# Fitting a minibinder to a putative pre-16S rRNA nuclease

The binder covers two helical stretches and the C-terminal tail of a putative pre-16S rRNA nuclease from Planctomycetota, a surface that mixes charged and nonpolar side chains. Every complex here is a computer model, and every binding outcome a prediction.

Target sequence, possibly one domain of the protein: MTGRQAARWLAIDPGDKRIGVAAGSMPEGLAGPVDVVDAKPFDKAVARIIQLAAEYGAQGIVVGWPLNMDDTEGPQALDARKLAQTIAWACDLDVRLWDERLSSFTADQALKGTLTRQKRRARQDALAAAAILQDFFARNGAATAERIAKPR

Starting minibinder, 63 residues: MSEISRIFREYYLRNPDEDPEIVATALLARMDAEKAQGKIDLSDGEIQKEYEEFVKWLEEQNQ

Co-folded model of the target and the binder:
Amino acid sequence: MTGRQAARWLAIDPGDKRIGVAAGSMPEGLAGPVDVVDAKPFDKAVARIIQLAAEYGAQGIVVGWPLNMDDTEGPQALDARKLAQTIAWACDLDVRLWDERLSSFTADQALKGTLTRQKRRARQDALAAAAILQDFFARNGAATAERIAKPR
Amino acid sequence: MSEISRIFREYYLRNPDEDPEIVATALLARMDAEKAQGKIDLSDGEIQKEYEEFVKWLEEQNQ
């Protein structure tokens, strides 16, 4: 068998203004928040994600995929796919989409009063990415997630 | 031209149905990331010039 699954993963939670970032590894299966990246300009966001992946030794990147309830891709899901495709062209890592509808996380109540409004939003975004990655690990995402094609 | 730009032209020619915007954005992102990691020694202006030349080349492929 020549195809080994990546052990270290970065997860991103795409957003219009900010992209939450988390990291984790198998076999531990635990994910933790890493950072928040400005979503614009788009090329700089992609570059920063690649830099973070390198800093954390990631072998794969999981992009949150906010599908509609009828399993179709709405505008936000298509944006997530475009982000994943751009990352896959820009680096050599395994890039996956992961249905984030079952991995929601609400950290706002727990963080209220401990941080500024801006820092609270950034922490929420990174924690949302951690929830995506945690669900990905728990449901064997490395074996099941939709793989984004690399340039041939 | 830089090695990254040459590789991306080869990538595009093997994948001509790909969205040119995705390919051009990925090139720019790759060069910015490699600069920040110290892997290439190009100025922001040189990266921008290479990006603009790549976009022009893409337009020529899609005529």

The binder's second helix lies across the target's F42–A54 and K82–A90 stretches. Its first helix and the following loop meet the target's W89, P151 and R152. All swaps are in the binder, and each mutant is compared with the baseline, the best design so far.

## Mutant 1

What is the call on I22T with L28M: keep, cut or indifferent? Cut; predicted binding worsens sharply. In helix 2, I22 rests against the target's K82, Q85 and T86, and L28 against its D43. The mutant cannot be docked reliably. Threonine's smaller, polar side chain may fill the first site poorly, but either swap could be responsible.

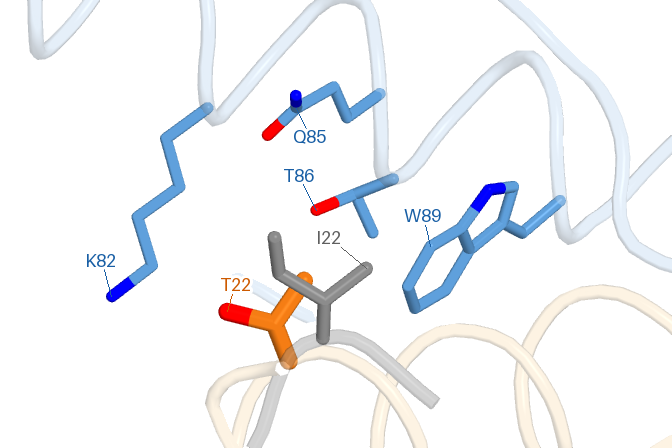
I22T beside the target's K82, Q85, T86 and W89, with the old side chain gray, the new one orange and target residues blue. The close-ups each come from a single predicted structure, whose polar contacts are dashed; the description keeps to bonds found in a majority of the models.

## Mutant 2

Is R14D with Q37R bad news for binding? Yes, the prediction is worse. R14, in helix 1, lies against the target's R152 and hydrogen-bonds to its backbone; the shorter aspartate only grazes it. In helix 2, Q37 brushes the target's I50, Q51 and A54, while arginine settles on A54. The lost hold on the tail probably outweighs that gain.

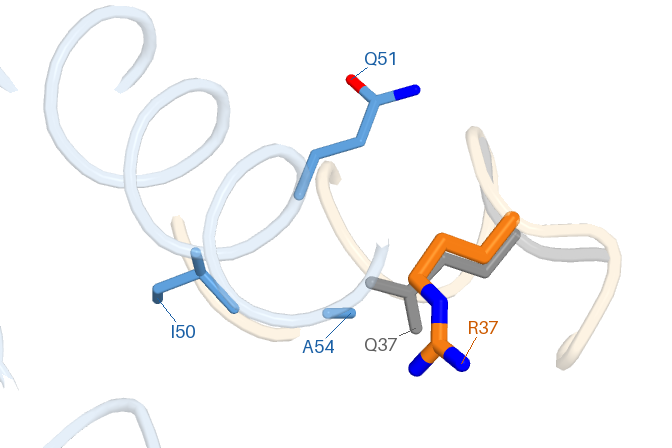
Q37R with the target's I50, Q51 and A54.

## Mutant 3

How would you summarise the binding consequence of F8L with A26L? Greatly reduced binding is predicted, with no dependable placement. F8 in helix 1 touches the target's W89, and A26 in helix 2 meets both W89 and A90. Leucine may crowd a space suited to alanine, and losing F8's ring may also matter.

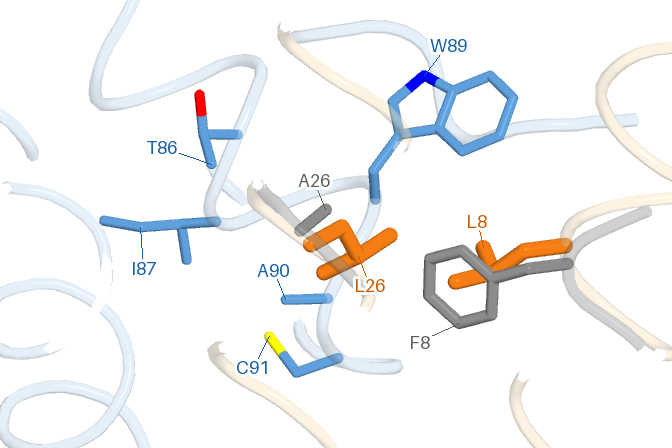
A26L and F8L laid onto the baseline's pose, with the target's T86, I87, W89, A90 and C91.

## Mutant 4

Does E21A with R30E cost us anything? Yes, a large loss of binding is predicted, and the pose becomes uncertain. In helix 2, E21 forms a salt bridge with the target's K82, while R30 touches its A90 and hydrogen-bonds to that backbone. Alanine cannot form the bridge, nor glutamate donate the bond, so both are suspects.

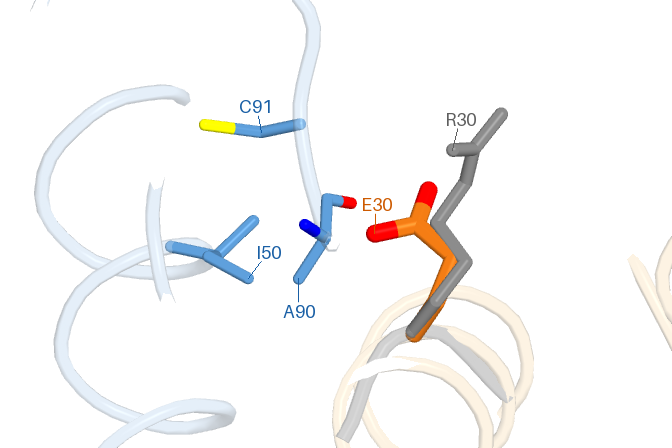
R30E laid onto the baseline's pose, with the target's I50, A90 and C91.

## Mutant 5

How would you describe the impact of E18A on binding? Positive, by prediction, and this mutant becomes the baseline. The loop residue touches the target's W89 before and after, so the contacts alone do not explain the gain. A methyl group plausibly suits the tryptophan better than a carboxylate, which prefers water.

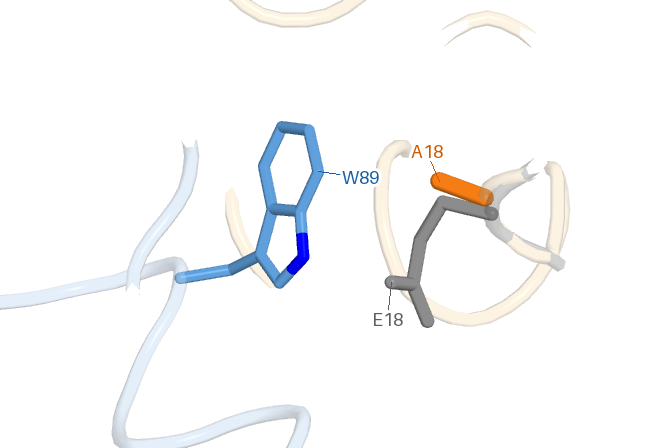
E18A next to the target's W89.

## Mutant 6

Is I22M with R30I a keep, a cut or indifferent? A cut; computed binding falls steeply and no trustworthy pose emerges. I22 sits on the target's K82, Q85 and T86, while R30 in this baseline simply leans on A90. Methionine stays nonpolar but loses the branched shape, and isoleucine lacks arginine's reach and charge. Their effects cannot be separated.

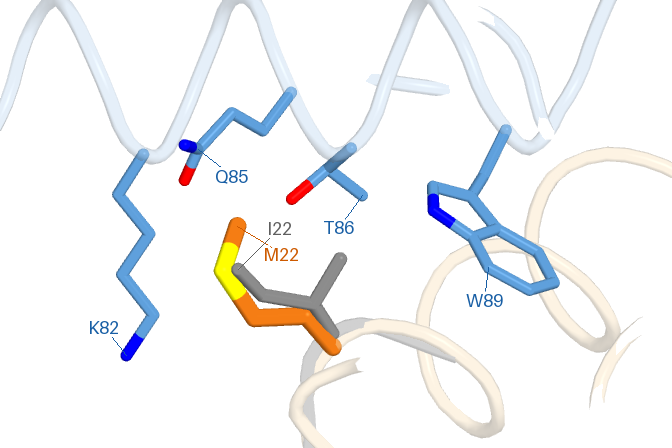
I22M laid onto the baseline's pose, with the target's K82, Q85, T86 and W89.

## Mutant 7

Might D32K be bad news for binding? No, the prediction is neither good nor bad, so the baseline stays. D32, in helix 2, forms a salt bridge with the target's K44 but lies near the like-charged D43. Lysine bridges to D43 instead. With both charges on offer, exchanging partners seems to be a roughly even trade.

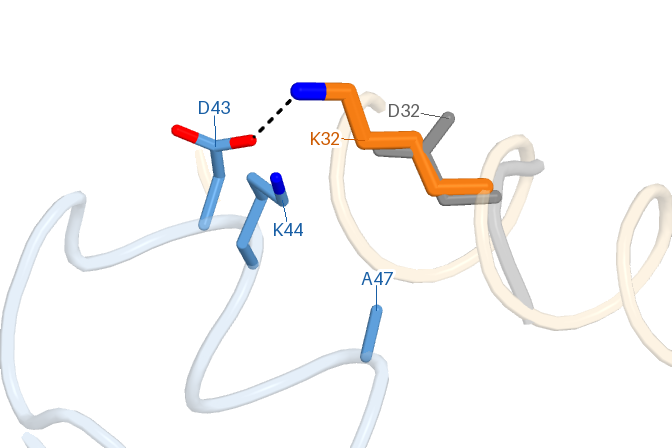
D32K with the target's D43, K44 and A47.

## Mutant 8

What is the binding consequence of Y11E with R30E? Reduced binding, in the model. Y11, in helix 1, touches the target's W89 and P151; glutamate keeps W89 but trades P151 for R152. E30 still meets the target's A90, and A26 gains contact with its T86. However, the binder's R14 and N15 lose their hydrogen bonds to the R152 backbone, suggesting a looser grip on the tail.

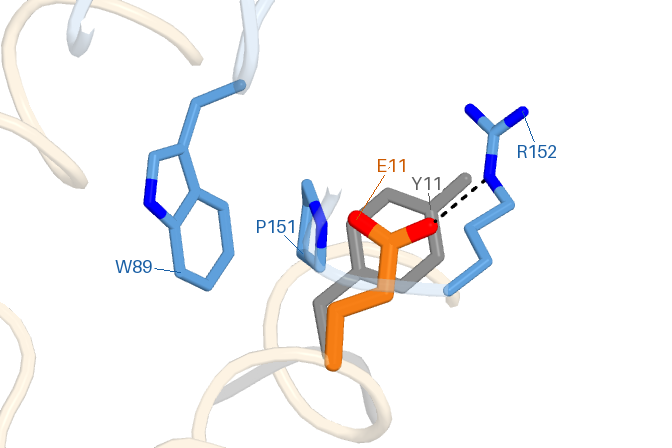
Y11E with the target's W89, P151 and R152.

## Mutant 9

Does F8A with I22T cost any binding? Yes, the predicted loss is large, and the binder finds no convincing position. Alanine removes the ring that meets the target's W89, while threonine offers less nonpolar surface to its K82, Q85 and T86. Both thin out the packing, and either could account for the result.

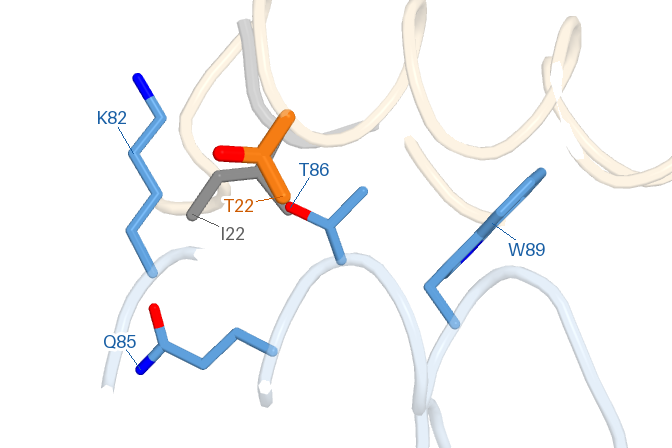
I22T with the target's K82, Q85, T86 and W89.

## Mutant 10

What impact do V23I and T25E have together? Strongly negative, the model suggests, with no reliable pose. In helix 2, V23 touches the target's W89, and T25 nestles against its F42, D43 and T86. Both replacements are larger, and glutamate would bring negative charge near D43. Crowding or repulsion is plausible.

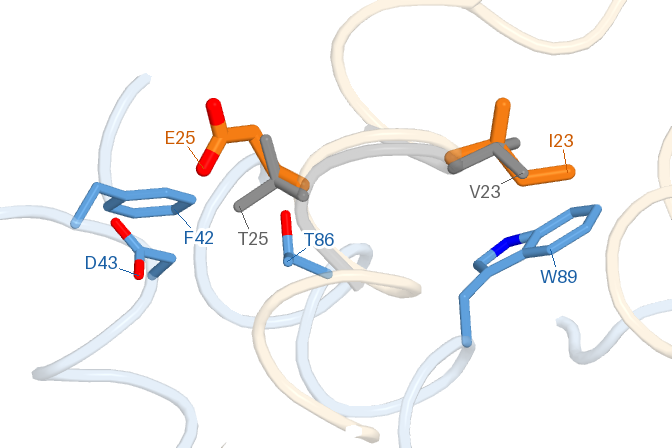
T25E and V23I with the target's F42, D43, T86 and W89.

## Mutant 11

Keep, cut or indifferent for Y11F with R14K? Cut; predicted binding worsens. Phenylalanine preserves tyrosine's contacts with the target's W89 and P151, although the binder's F8 loses touch with W89. Lysine drops R14's backbone hydrogen bond and hardly reaches the target's R152. Positive charge alone seems unable to reproduce arginine's contact, though Y11F may share in the loss.

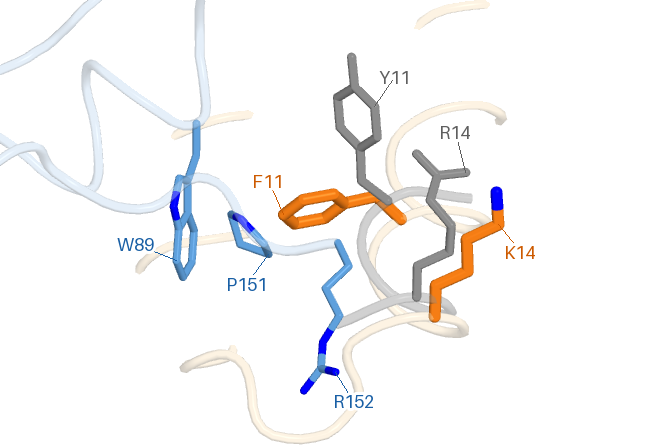
Y11F and R14K with the target's W89, P151 and R152.

## Mutant 12

Is A18S with R30H bad news for binding? Yes, very bad by prediction, and the docking is unresolved. Serine adds a hydroxyl where A18 meets the target's W89, and histidine puts a short, mostly neutral ring where R30 meets its A90. Either could disturb the fit.

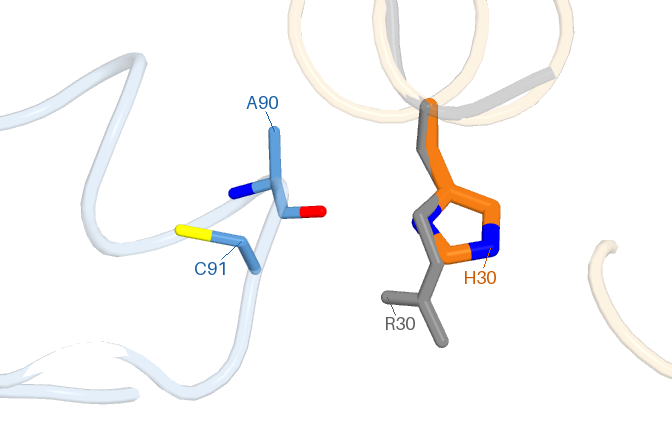
R30H with the target's A90 and C91.

## Mutant 13

How would you sum up R30F? Much weaker binding is expected, with no credible pose. This lone swap shows that position 30 matters in itself. A rigid, nonpolar ring apparently cannot replace the flexible, charged arginine beside the target's A90.

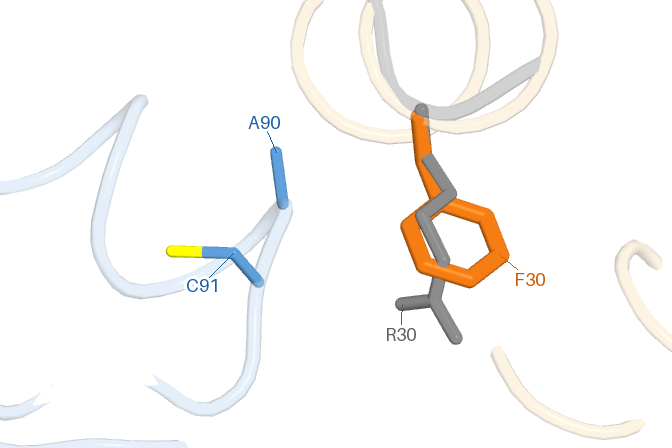
R30F with the target's A90 and C91.

## Mutant 14

Does N15M with V23G cost us binding? Yes, the model predicts a loss. N15, in the loop, touches the target's W89, P151 and R152 and hydrogen-bonds to the R152 backbone. Methionine keeps only P151, and the binder's R14 also loses its bond to R152. Glycine all but gives up V23's contact with W89. Weakening at either site could contribute.

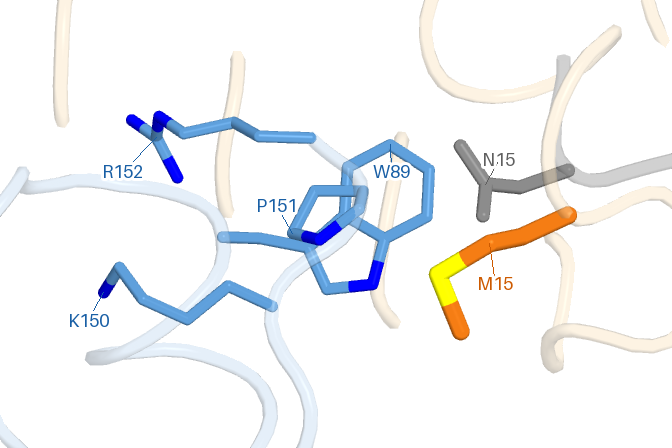
N15M with the target's W89, K150, P151 and R152.

## Mutant 15

How would you describe the impact of I22A? Severely negative, in the prediction, and the pose is no longer secure. Alanine removes most of the side chain that lies on the target's K82, Q85 and T86. Together with the threonine and methionine mutants, which carried other swaps, this suggests a need for isoleucine's bulk and perhaps its shape.

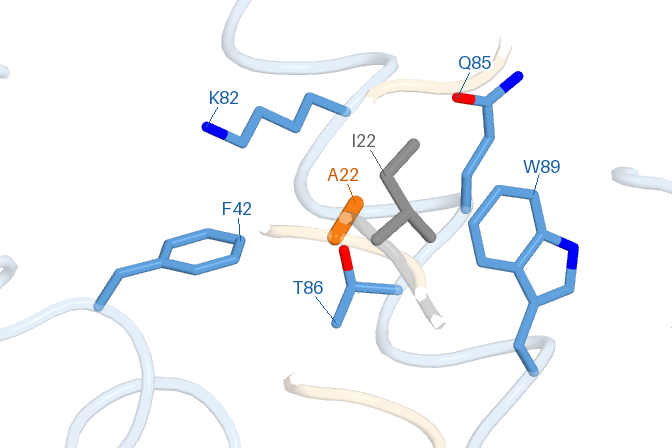
I22A with the target's F42, K82, Q85, T86 and W89.

## Mutant 16

What is your call on R30Q: keep, cut or indifferent? Cut; predicted binding is far worse. Glutamine touches the target's A90 just as arginine does, so the contacts leave the drop unexplained. Arginine's length and positive charge may suit the carbonyls at the end of this target helix, an inference that fits all the replacements tried so far.

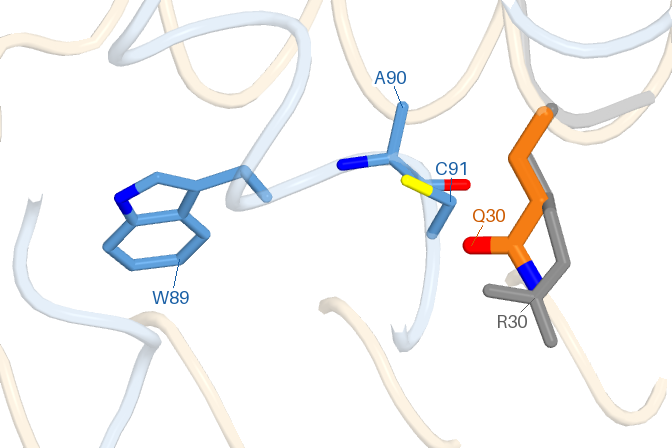
R30Q with the target's W89, A90 and C91.

## Mutant 17

Would Q48E be bad news for binding? No, it is predicted to be neither good nor bad, and the baseline is unchanged. Position 48 is in helix 3, where neither side chain makes lasting contact with the target, so the added charge presumably has little to act on.

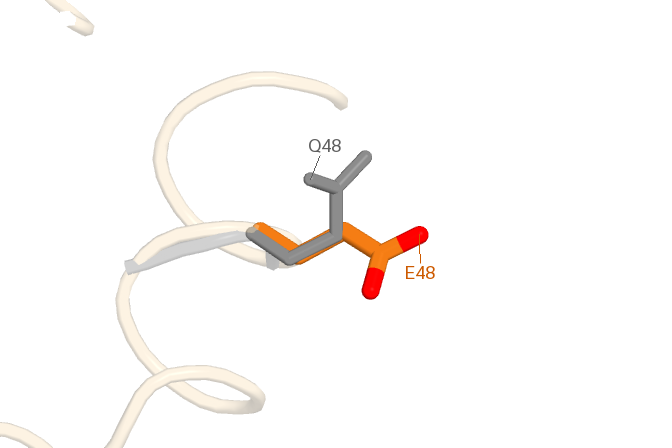
Q48E, with no target residue close enough to be drawn.

## Mutant 18

What is the binding consequence of A26N with A29Y? Sharply reduced binding is predicted, with no settled placement. In helix 2, A26 lies against the target's W89 and A90, and A29 against its V46 and A47. Small side chains let helices approach closely, so either larger, more polar replacement may wedge them apart.

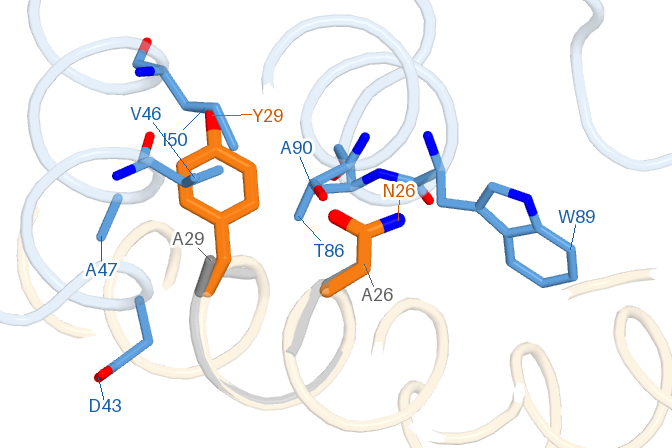
A29Y and A26N laid onto the baseline's pose, with the target's D43, V46, A47, I50, T86, W89 and A90.

## Mutant 19

Does Y11M with D32R cost us anything? No, it gains predicted binding and becomes the baseline. Methionine keeps tyrosine's contacts with the target's W89 and P151. Arginine trades the salt bridge to the target's K44 for one to D43, and lies along K44 and A47 despite the like charge of K44. The binder's R30 stops nestling against A90 but hydrogen-bonds to its backbone. Since D32K also bridges to D43 without benefit, arginine's extra packing or methionine's flexibility may be what helps; neither swap is tested alone.

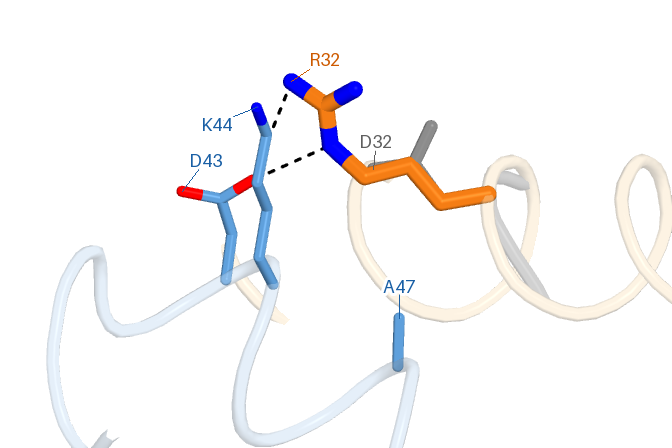
D32R with the target's D43, K44 and A47.

## The resulting design

The best design carries Y11M, E18A and D32R. It is predicted to bind far better than the start, and its interface is modelled with confidence.

Its sequence: MSEISRIFREMYLRNPDADPEIVATALLARMRAEKAQGKIDLSDGEIQKEYEEFVKWLEEQNQ

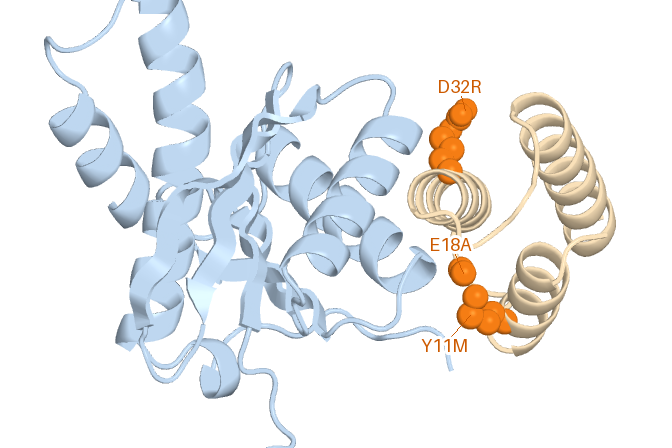
The whole final complex, with the target pale blue, the binder pale orange and side chains that differ from the start as orange spheres.

## What this target wants

The predictions favor a largely nonpolar collar around the target's W89, made from the binder's F8, M11, A18, I22, V23 and A26. Single swaps give the clearest guidance: alanine over glutamate at 18, isoleucine at 22, and arginine at 30 beside the target's A90.

Paired swaps argue more tentatively for R14 and N15 to hydrogen-bond to the target's R152 backbone, E21 to pair with its K82, and compact side chains at binder positions 25, 26 and 29. At 32, arginine facing the target's D43 accompanies a predicted gain, while lysine makes no clear difference.

On these predictions, avoid shrinking I22, replacing R30, enlarging the small residues in the middle of helix 2, or giving up the hydrogen bonds to the target's tail.